# Side-chain changes in a minibinder against a helix-turn-helix protein

The target was a helix-turn-helix domain-containing protein from Polyangiaceae.

Target sequence: MFGWDLGCGIVSNMPRRKTAAPFTSKIGARIRALRVERNLSLAQLADAGGLSKGHLSSVEHGLAAITVETLERIARALEALPMDLVTFPEEDDRGRIADLVRRLPKKELPKLRREMLARAPAEAQAPTRRRTSARA

Starting binder sequence: GMTFEELKEILSPYMTDEDRRLVAAFYAEDEEAGFMFLGGLASALLEDPEDYTPEVEAAYQSMVDQGFIEAQ

This is the structural model for those sequences.
Amino acid sequence: MFGWDLGCGIVSNMPRRKTAAPFTSKIGARIRALRVERNLSLAQLADAGGLSKGHLSSVEHGLAAITVETLERIARALEALPMDLVTFPEEDDRGRIADLVRRLPKKELPKLRREMLARAPAEAQAPTRRRTSARA
Amino acid sequence: GMTFEELKEILSPYMTDEDRRLVAAFYAEDEEAGFMFLGGLASALLEDPEDYTPEVEAAYQSMVDQGFIEAQ
């Protein structure tokens, strides 16, 4: 049981254990991929995110876990959402689809959402917000 | 090849206080992580022509030759 949850309590920005955790390495590689896609040097992204070059490099190489706050700063500097940094398009079709959605022009999203909703199971079509507030 | 301390000394002028703290902590936990930190910093410096120097390149190459980091 010890292997399933210990990552959630790991202090970010501290040295990792002797071997890099697979998930931190995936996030680091994803950050690098998005940075390269935007033609940013490591130094440029570090500056935009308010990080040192060494710190960002350690994140990209999976040496350091990152705080949620640092993840959000990096995402903002990449003009992306935090979810884009934890989406891995090479692993399966859900990640690939999410990455394609990331690349869509903003104006196309309402149409895509309507199309996806029409294909969703019936229980997923009910708005969660309506369920929590509609009875007031 | 170059020792961790020699490599750190070469890269020291390019380190913030945060970098110095991080590299010390990484090396204390795992020597390889310390070298990977230095290699990543060197690589980032070599990407920028304004930061390029022969000594940073030599430090980077030493770490590649020793197998601590992959060449880019």
């Amino acid at each position: 049981m010890f292997g399933w949850d210990l990552g959630c309590g790991i202090v970010s920005n501290m040295p990792r254990r002797k071997t890099a955790a697979p998930f931190t390495s995936k996030i680091g590689a994803r950050i690098r991929a998005l940075r390269v896609e935007r033609n940013l040097s490591l130094a440029q992204l570090a500056d935009a995110g308010g990080l040192s070059k060494g710190h960002l490099s350690s994140v990209e190489h999976g040496l350091a876990a990152i705080t949620v706050e640092t993840l959000e700063r990096i995402a903002r500097a990449l003009e992306a959402l935090p979810m884009d940094l934890v989406t891995f398009p090479e692993e399966d079709d859900r990640g690939r689809i999410a990455d394609l959605v990331r690349r869509l022009p903003k104006k196309e999203l309402p149409k895509l959402r309507r199309e996806m909703l029409a294909r969703a199971p019936a229980e997923a079509q009910a708005p969660t917000r309506r369920r929590t507030s509609a009875r007031a | 090849g170059m020792t961790f301390e020699e490599l750190k000394e070469i890269l020291s002028p390019y380190m913030t206080d945060e970098d110095r703290r991080l590299v010390a902590a990484f090396y204390a936990e795992d020597e390889e992580a310390g070298f990977m930190f230095l290699g990543g910093l060197a690589s980032a410096l070599l990407e920028d022509p304004e930061d390029y120097t022969p000594e940073v390149e030599a430090a980077y190459q030493s770490m590649v030759d020793q197998g601590f980091i992959e060449a880019q």

All structures and effects on binding were computed rather than measured, each verdict reflecting how a structure prediction model rated the interface.

## Glu47Asp

Binder Glu47, in helix 3, hydrogen-bonded to the backbone of target Leu42. With aspartate there, the mutant ranked worse, and the starting design remained the parent sequence. The binder could no longer be placed reliably, perhaps because a carboxylate one methylene shorter fell short of that backbone.

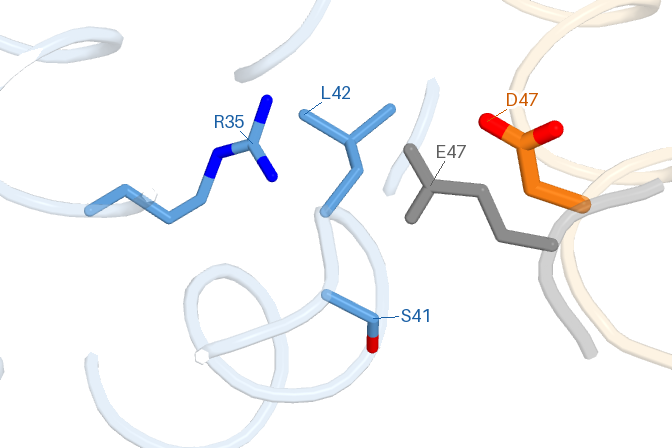
Glu47Asp near target Arg35, Ser41 and Leu42, with the old side chain gray, the new one orange and target residues blue. The close-ups each come from a single predicted structure, whose polar contacts are dashed; the text follows the consensus of the predictions, so the two can differ.

## Ala33Lys

Lysine replaced binder Ala33, a helix 3 residue that only grazed target Leu63. The change was predicted to stabilize the complex and was carried forward. Lys33 rested against Leu63 in a shifted pose, while binder Phe37 lost contact with target Ser58. Lysine's long hydrocarbon stem probably covered the leucine better than a methyl group could.

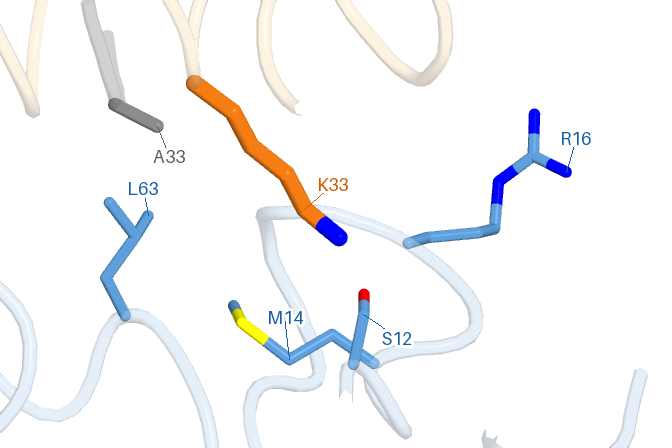
Ala33Lys with target Met14, Arg16 and Leu63.

## Phe26Val

In helix 2, binder Phe26 lay against target Leu63 and Ala64. Valine was predicted to impair binding severely and was rejected. No dependable pose emerged, suggesting that this nonpolar patch needed the reach and breadth of the ring.

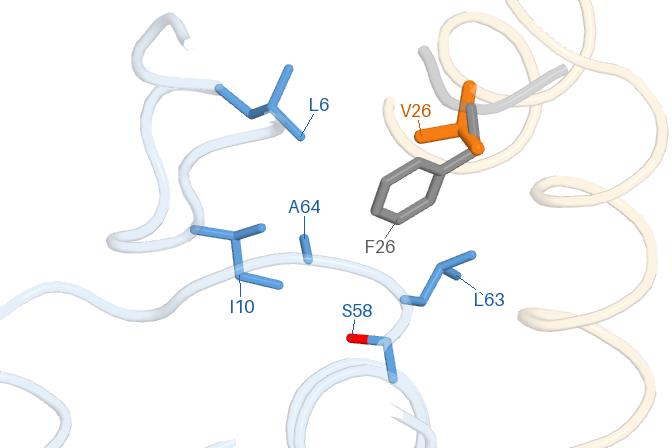
Phe26Val laid onto the parent pose, near target Ser58, Leu63 and Ala64.

## Asp30Trp

Binder Asp30, a loop residue without a persistent target contact in the parent sequence, became tryptophan. The mutant ranked about the same and was not kept. The binder moved and the indole met target Met14, a contact that apparently brought no net benefit.

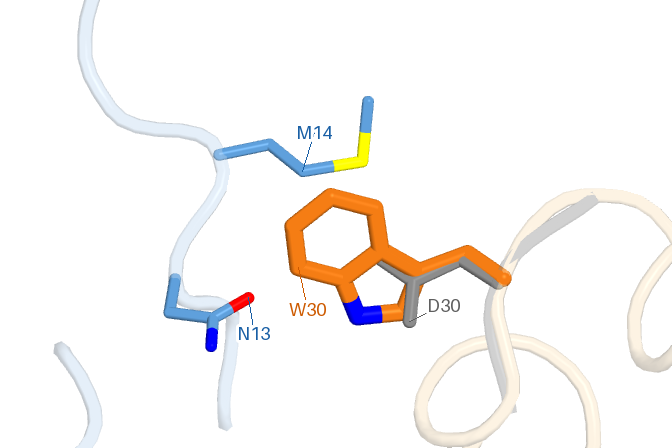
Asp30Trp near target Asn13 and Met14, with the old binder laid onto the new pose.

## Phe37Ile

Binder Phe37, in helix 3, sat against target Gly54. The modelled interface deteriorated sharply with isoleucine, so phenylalanine stayed. The mutant's placement was uncertain. Glycine leaves backbone exposed, which a flat ring plausibly covered better than a branched side chain.

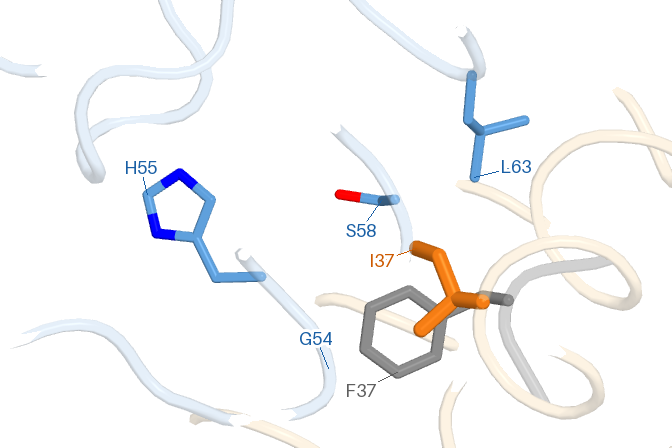
Phe37Ile laid onto the parent pose, near target Gly54, His55, Ser58 and Leu63.

## Phe37Val

The same binder ring over target Gly54 was exchanged for valine. This mutant ranked far worse than the parent sequence and was discarded. It also lacked a reliable pose, implying that hydrophobicity alone was insufficient. Both β-branched residues may have suited the helix less well, too.

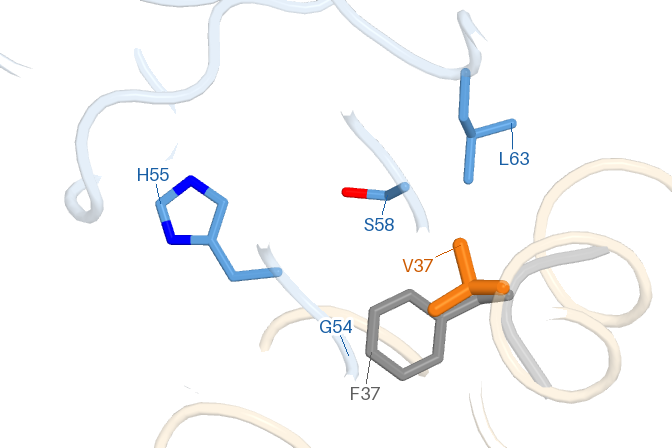
Phe37Val laid onto the parent pose, near target Gly54, His55, Ser58 and Leu63.

## Lys33Glu

Glutamate replaced binder Lys33, which leaned on target Leu63. The charge reversal was computed to be strongly unfavorable, and lysine was retained. No binding mode could be assigned with confidence. Lysine may have held its charge clear of the leucine, whereas the shorter glutamate would bring a carboxylate close to that nonpolar surface.

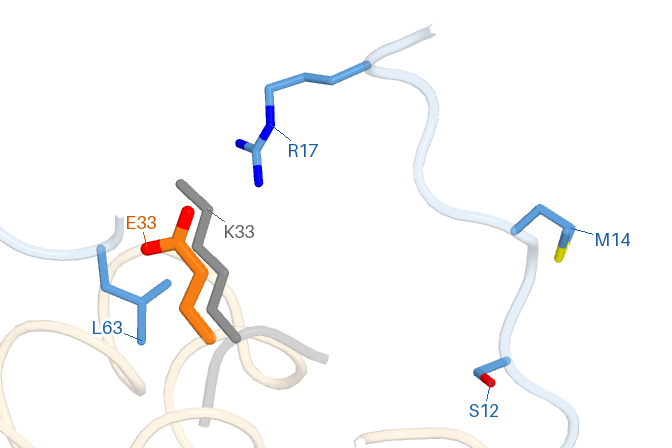
Lys33Glu with target Met14, Arg17 and Leu63.

## Asp19Leu

Binder Asp19, in helix 2, formed a hydrogen bond with target Ser52. Leucine was predicted to destabilize the complex greatly and was rejected. The pose became uncertain, probably because leucine, although similar in shape, cannot accept a hydrogen bond through its side chain.

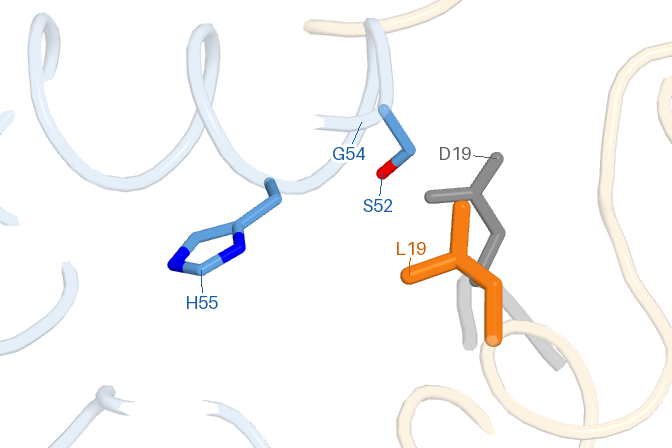
Asp19Leu laid onto the parent pose, near target Ser52, Gly54 and His55.

## Leu45Trp

Binder Leu45, in helix 3, just brushed target Lys53. The tryptophan mutant ranked far worse and was dropped. It yielded no trustworthy pose. So marginal a contact did not explain the loss, though the bulky indole may have crowded the interface or the binder's own helices.

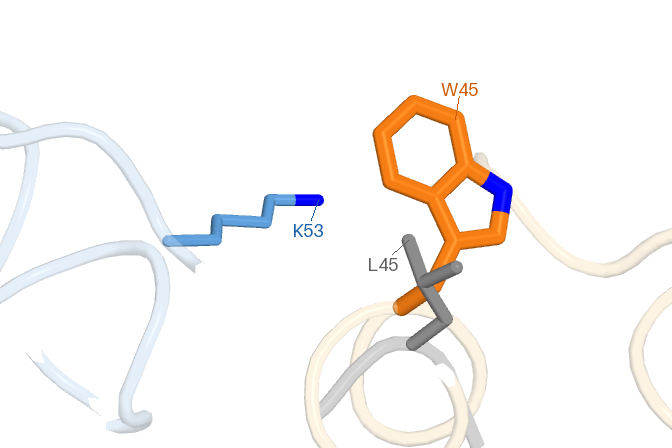
Leu45Trp beside target Lys53.

## Phe37Tyr

This change added a hydroxyl to binder Phe37, the ring over target Gly54. The modelled interface improved, and the mutant became the parent sequence. In an adjusted pose, Tyr37 contacted target Gly54, His55, Ser58 and Leu63 and hydrogen-bonded to the His55 backbone, while binder Glu18 gained packing against target Ser52. Tyrosine seemingly preserved the flat face that isoleucine and valine lacked while adding a polar anchor.

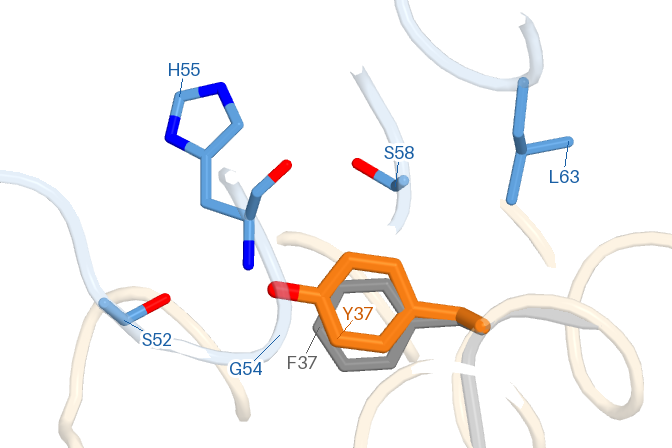
Phe37Tyr near target Gly54, His55, Ser58 and Leu63, with the old binder laid onto the new pose.

## Met36Lys

Binder Met36, in helix 3, adjoined target Leu63. Lysine was computed to be roughly neutral and was not adopted. Despite some movement of the binder, Lys36 still met Leu63, its methylene groups presumably standing in for methionine.

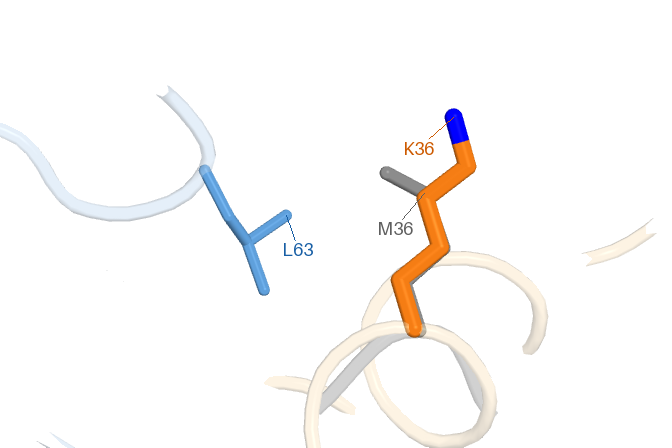
Met36Lys beside target Leu63.

## Leu22His

Histidine replaced binder Leu22, which pressed against target His55 from helix 2. The change was predicted to impair binding, so leucine stayed. His22 reached the same partner in a shifted pose, leaving no lost contact to blame. A polar imidazole may simply have made a poorer packing surface.

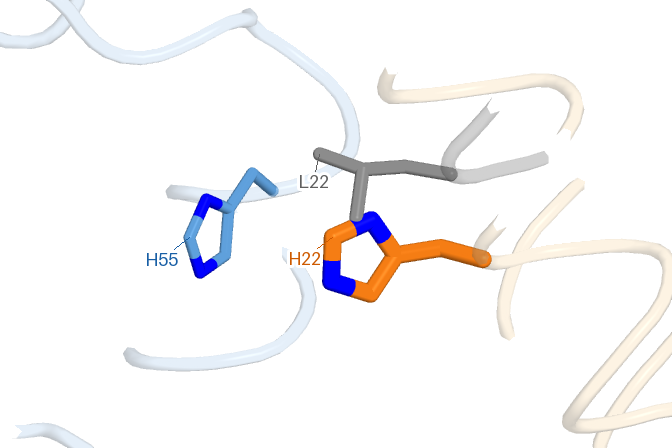
Leu22His beside target His55.

## Glu55Asp

Binder Glu55, in helix 4, had no consistent partner on the target. Shortening it to aspartate left the ranking essentially unchanged, and the parent sequence stood. The pose moved, but Asp55 likewise found no partner, which probably explained the tolerance.

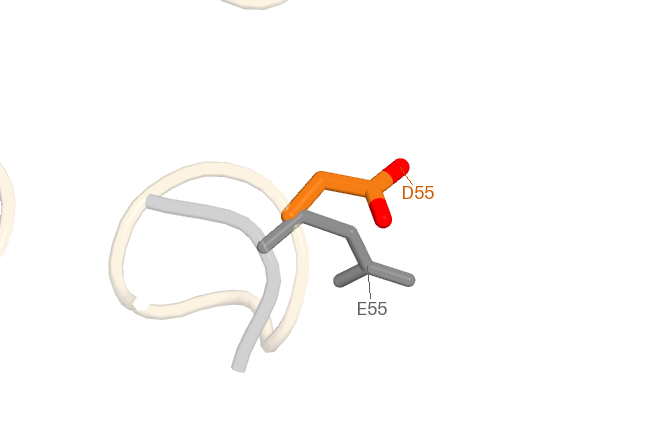
Glu55Asp, with no target residue close enough to be drawn.

## Gly40Tyr

Binder Gly40, in helix 3, hydrogen-bonded through its backbone to target Ser57. Tyrosine was predicted to improve binding and entered the parent sequence. The backbone bond survived a shift in pose, and the ring lay against target Ser57, Ser58, His61 and Leu63. It likely filled space that glycine left empty, and replacing a flexible glycine may also have steadied the helix.

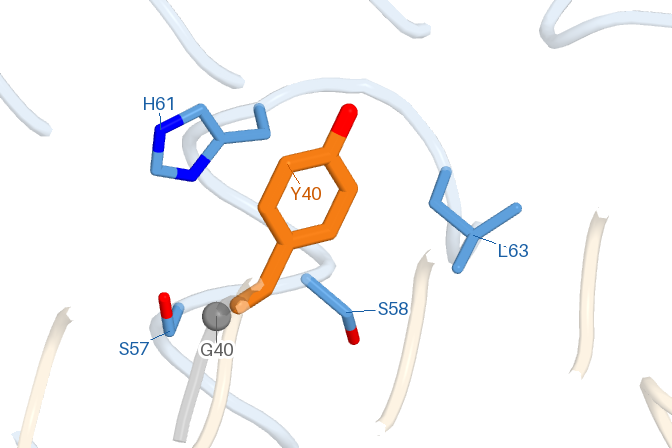
Gly40Tyr with target Ser57, Ser58, His61 and Leu63.

## Met36Ser

Binder Met36, still against target Leu63, was reduced to serine. The mutant ranked about level with the parent sequence and was set aside. Ser36 only skimmed Leu63 in the altered pose. Together with the lysine result, this suggested that position 36 contributed little, perhaps because other binder residues already covered the leucine.

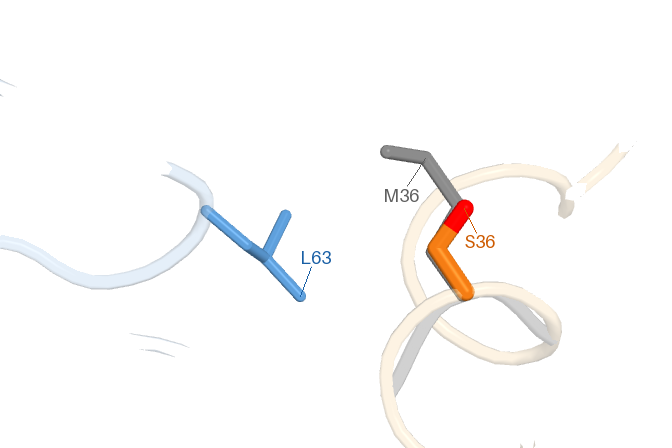
Met36Ser beside target Leu63.

## Asp51Arg

Binder Asp51, in a loop, formed a salt bridge with target Lys53. Arginine made little difference to predicted binding and was not retained. It put a positive charge near Lys53, but the repositioned binder gained a hydrogen bond from Asp19 to the backbone of target Gly54 and a salt bridge from Glu47 to target Arg35. These may have offset the lost attraction.

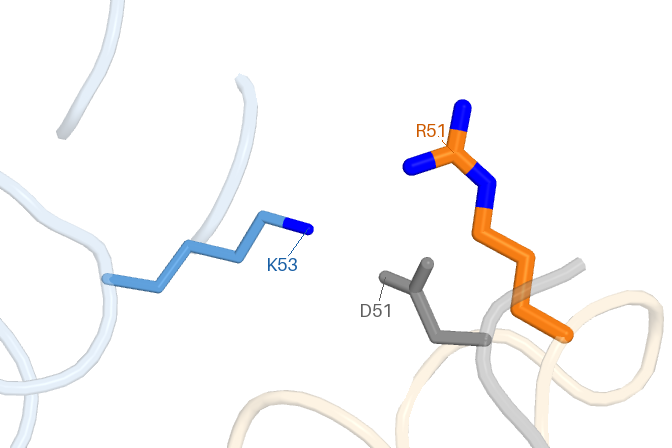
Asp51Arg beside target Lys53.

## Ser62Tyr

Tyrosine replaced binder Ser62, a helix 4 residue lacking any lasting target contact. The computed effect was negligible, and serine stayed. Although binder Ala44 met target Lys53 as the pose changed, Tyr62 itself engaged nothing steadily, presumably lying too far from the target.

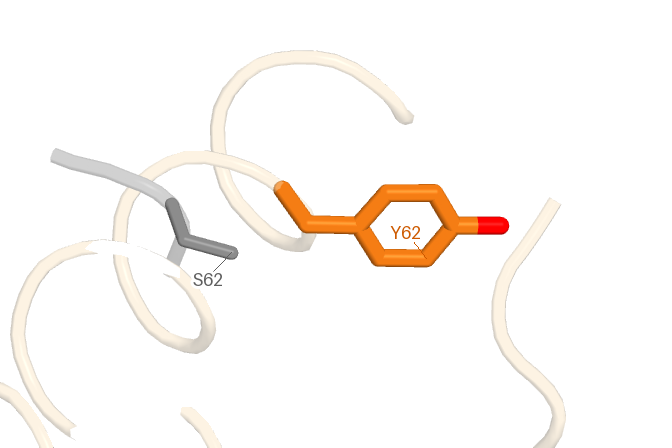
Ser62Tyr, with no target residue close enough to be drawn.

## Glu18Lys

Binder Glu18, in helix 2, lay against target Ser52 and His55, hydrogen-bonding to the serine's backbone and to the histidine. The lysine mutant ranked about the same and was not carried forward. After a shift in pose, Lys18 made only glancing contact with His55. The contacts did not explain why losing those bonds cost so little.

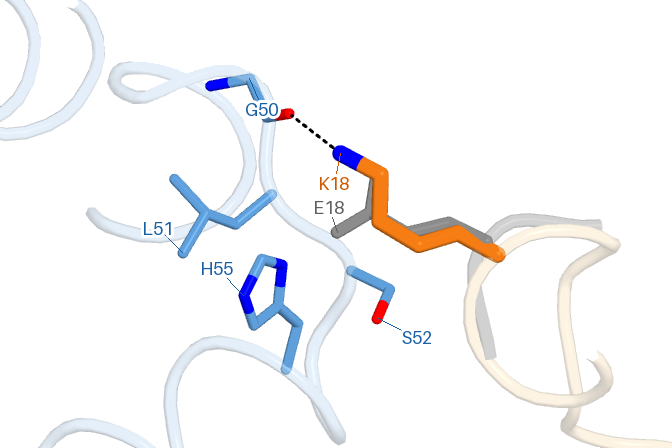
Glu18Lys with target Gly50, Leu51, Ser52 and His55.

## Ala33Lys/Phe37Tyr/Gly40Tyr

The best design combined these three helix 3 changes. It ranked far better than the starting binder, and its interface was predicted with confidence.

Final binder sequence: GMTFEELKEILSPYMTDEDRRLVAAFYAEDEEKGFMYLGYLASALLEDPEDYTPEVEAAYQSMVDQGFIEAQ

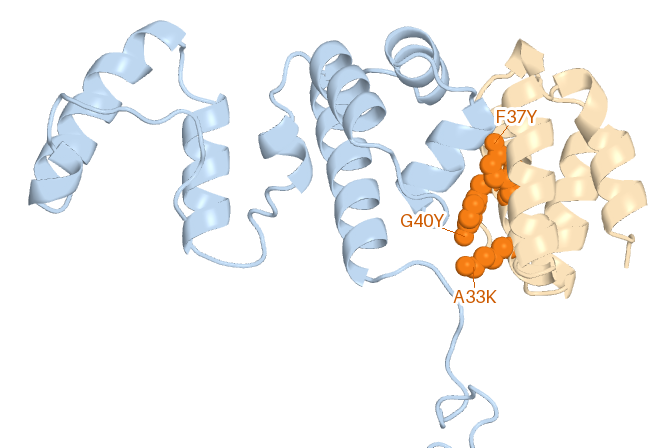
The whole final complex, with the target pale blue, the binder pale orange and the Ala33Lys/Phe37Tyr/Gly40Tyr side chains as orange spheres.

The predictions favored a binder that covered the target from Ser52 to Ala64 with helices 2 and 3. Aromatic binder residues were central: Phe26 on target Leu63 and Ala64, Tyr37 over Gly54 with a hydrogen bond to the His55 backbone, and Tyr40 across Ser57, Ser58, His61 and Leu63. Around them, the preferred binder residues were a long-stemmed lysine at 33, a nonpolar leucine at 22 and a hydrogen-bonding aspartate at 19. Glutamate outranked aspartate at 47, although its bond to target Leu42 was absent from the final model.

The predictions argued against small or β-branched replacements for the rings at binder positions 26 and 37, and against glutamate at 33, leucine at 19, histidine at 22 and tryptophan at 45. Binder positions 18, 30, 36, 51, 55 and 62 tolerated the changes tried without gaining from them, so a visible contact did not always mark a residue important to predicted binding.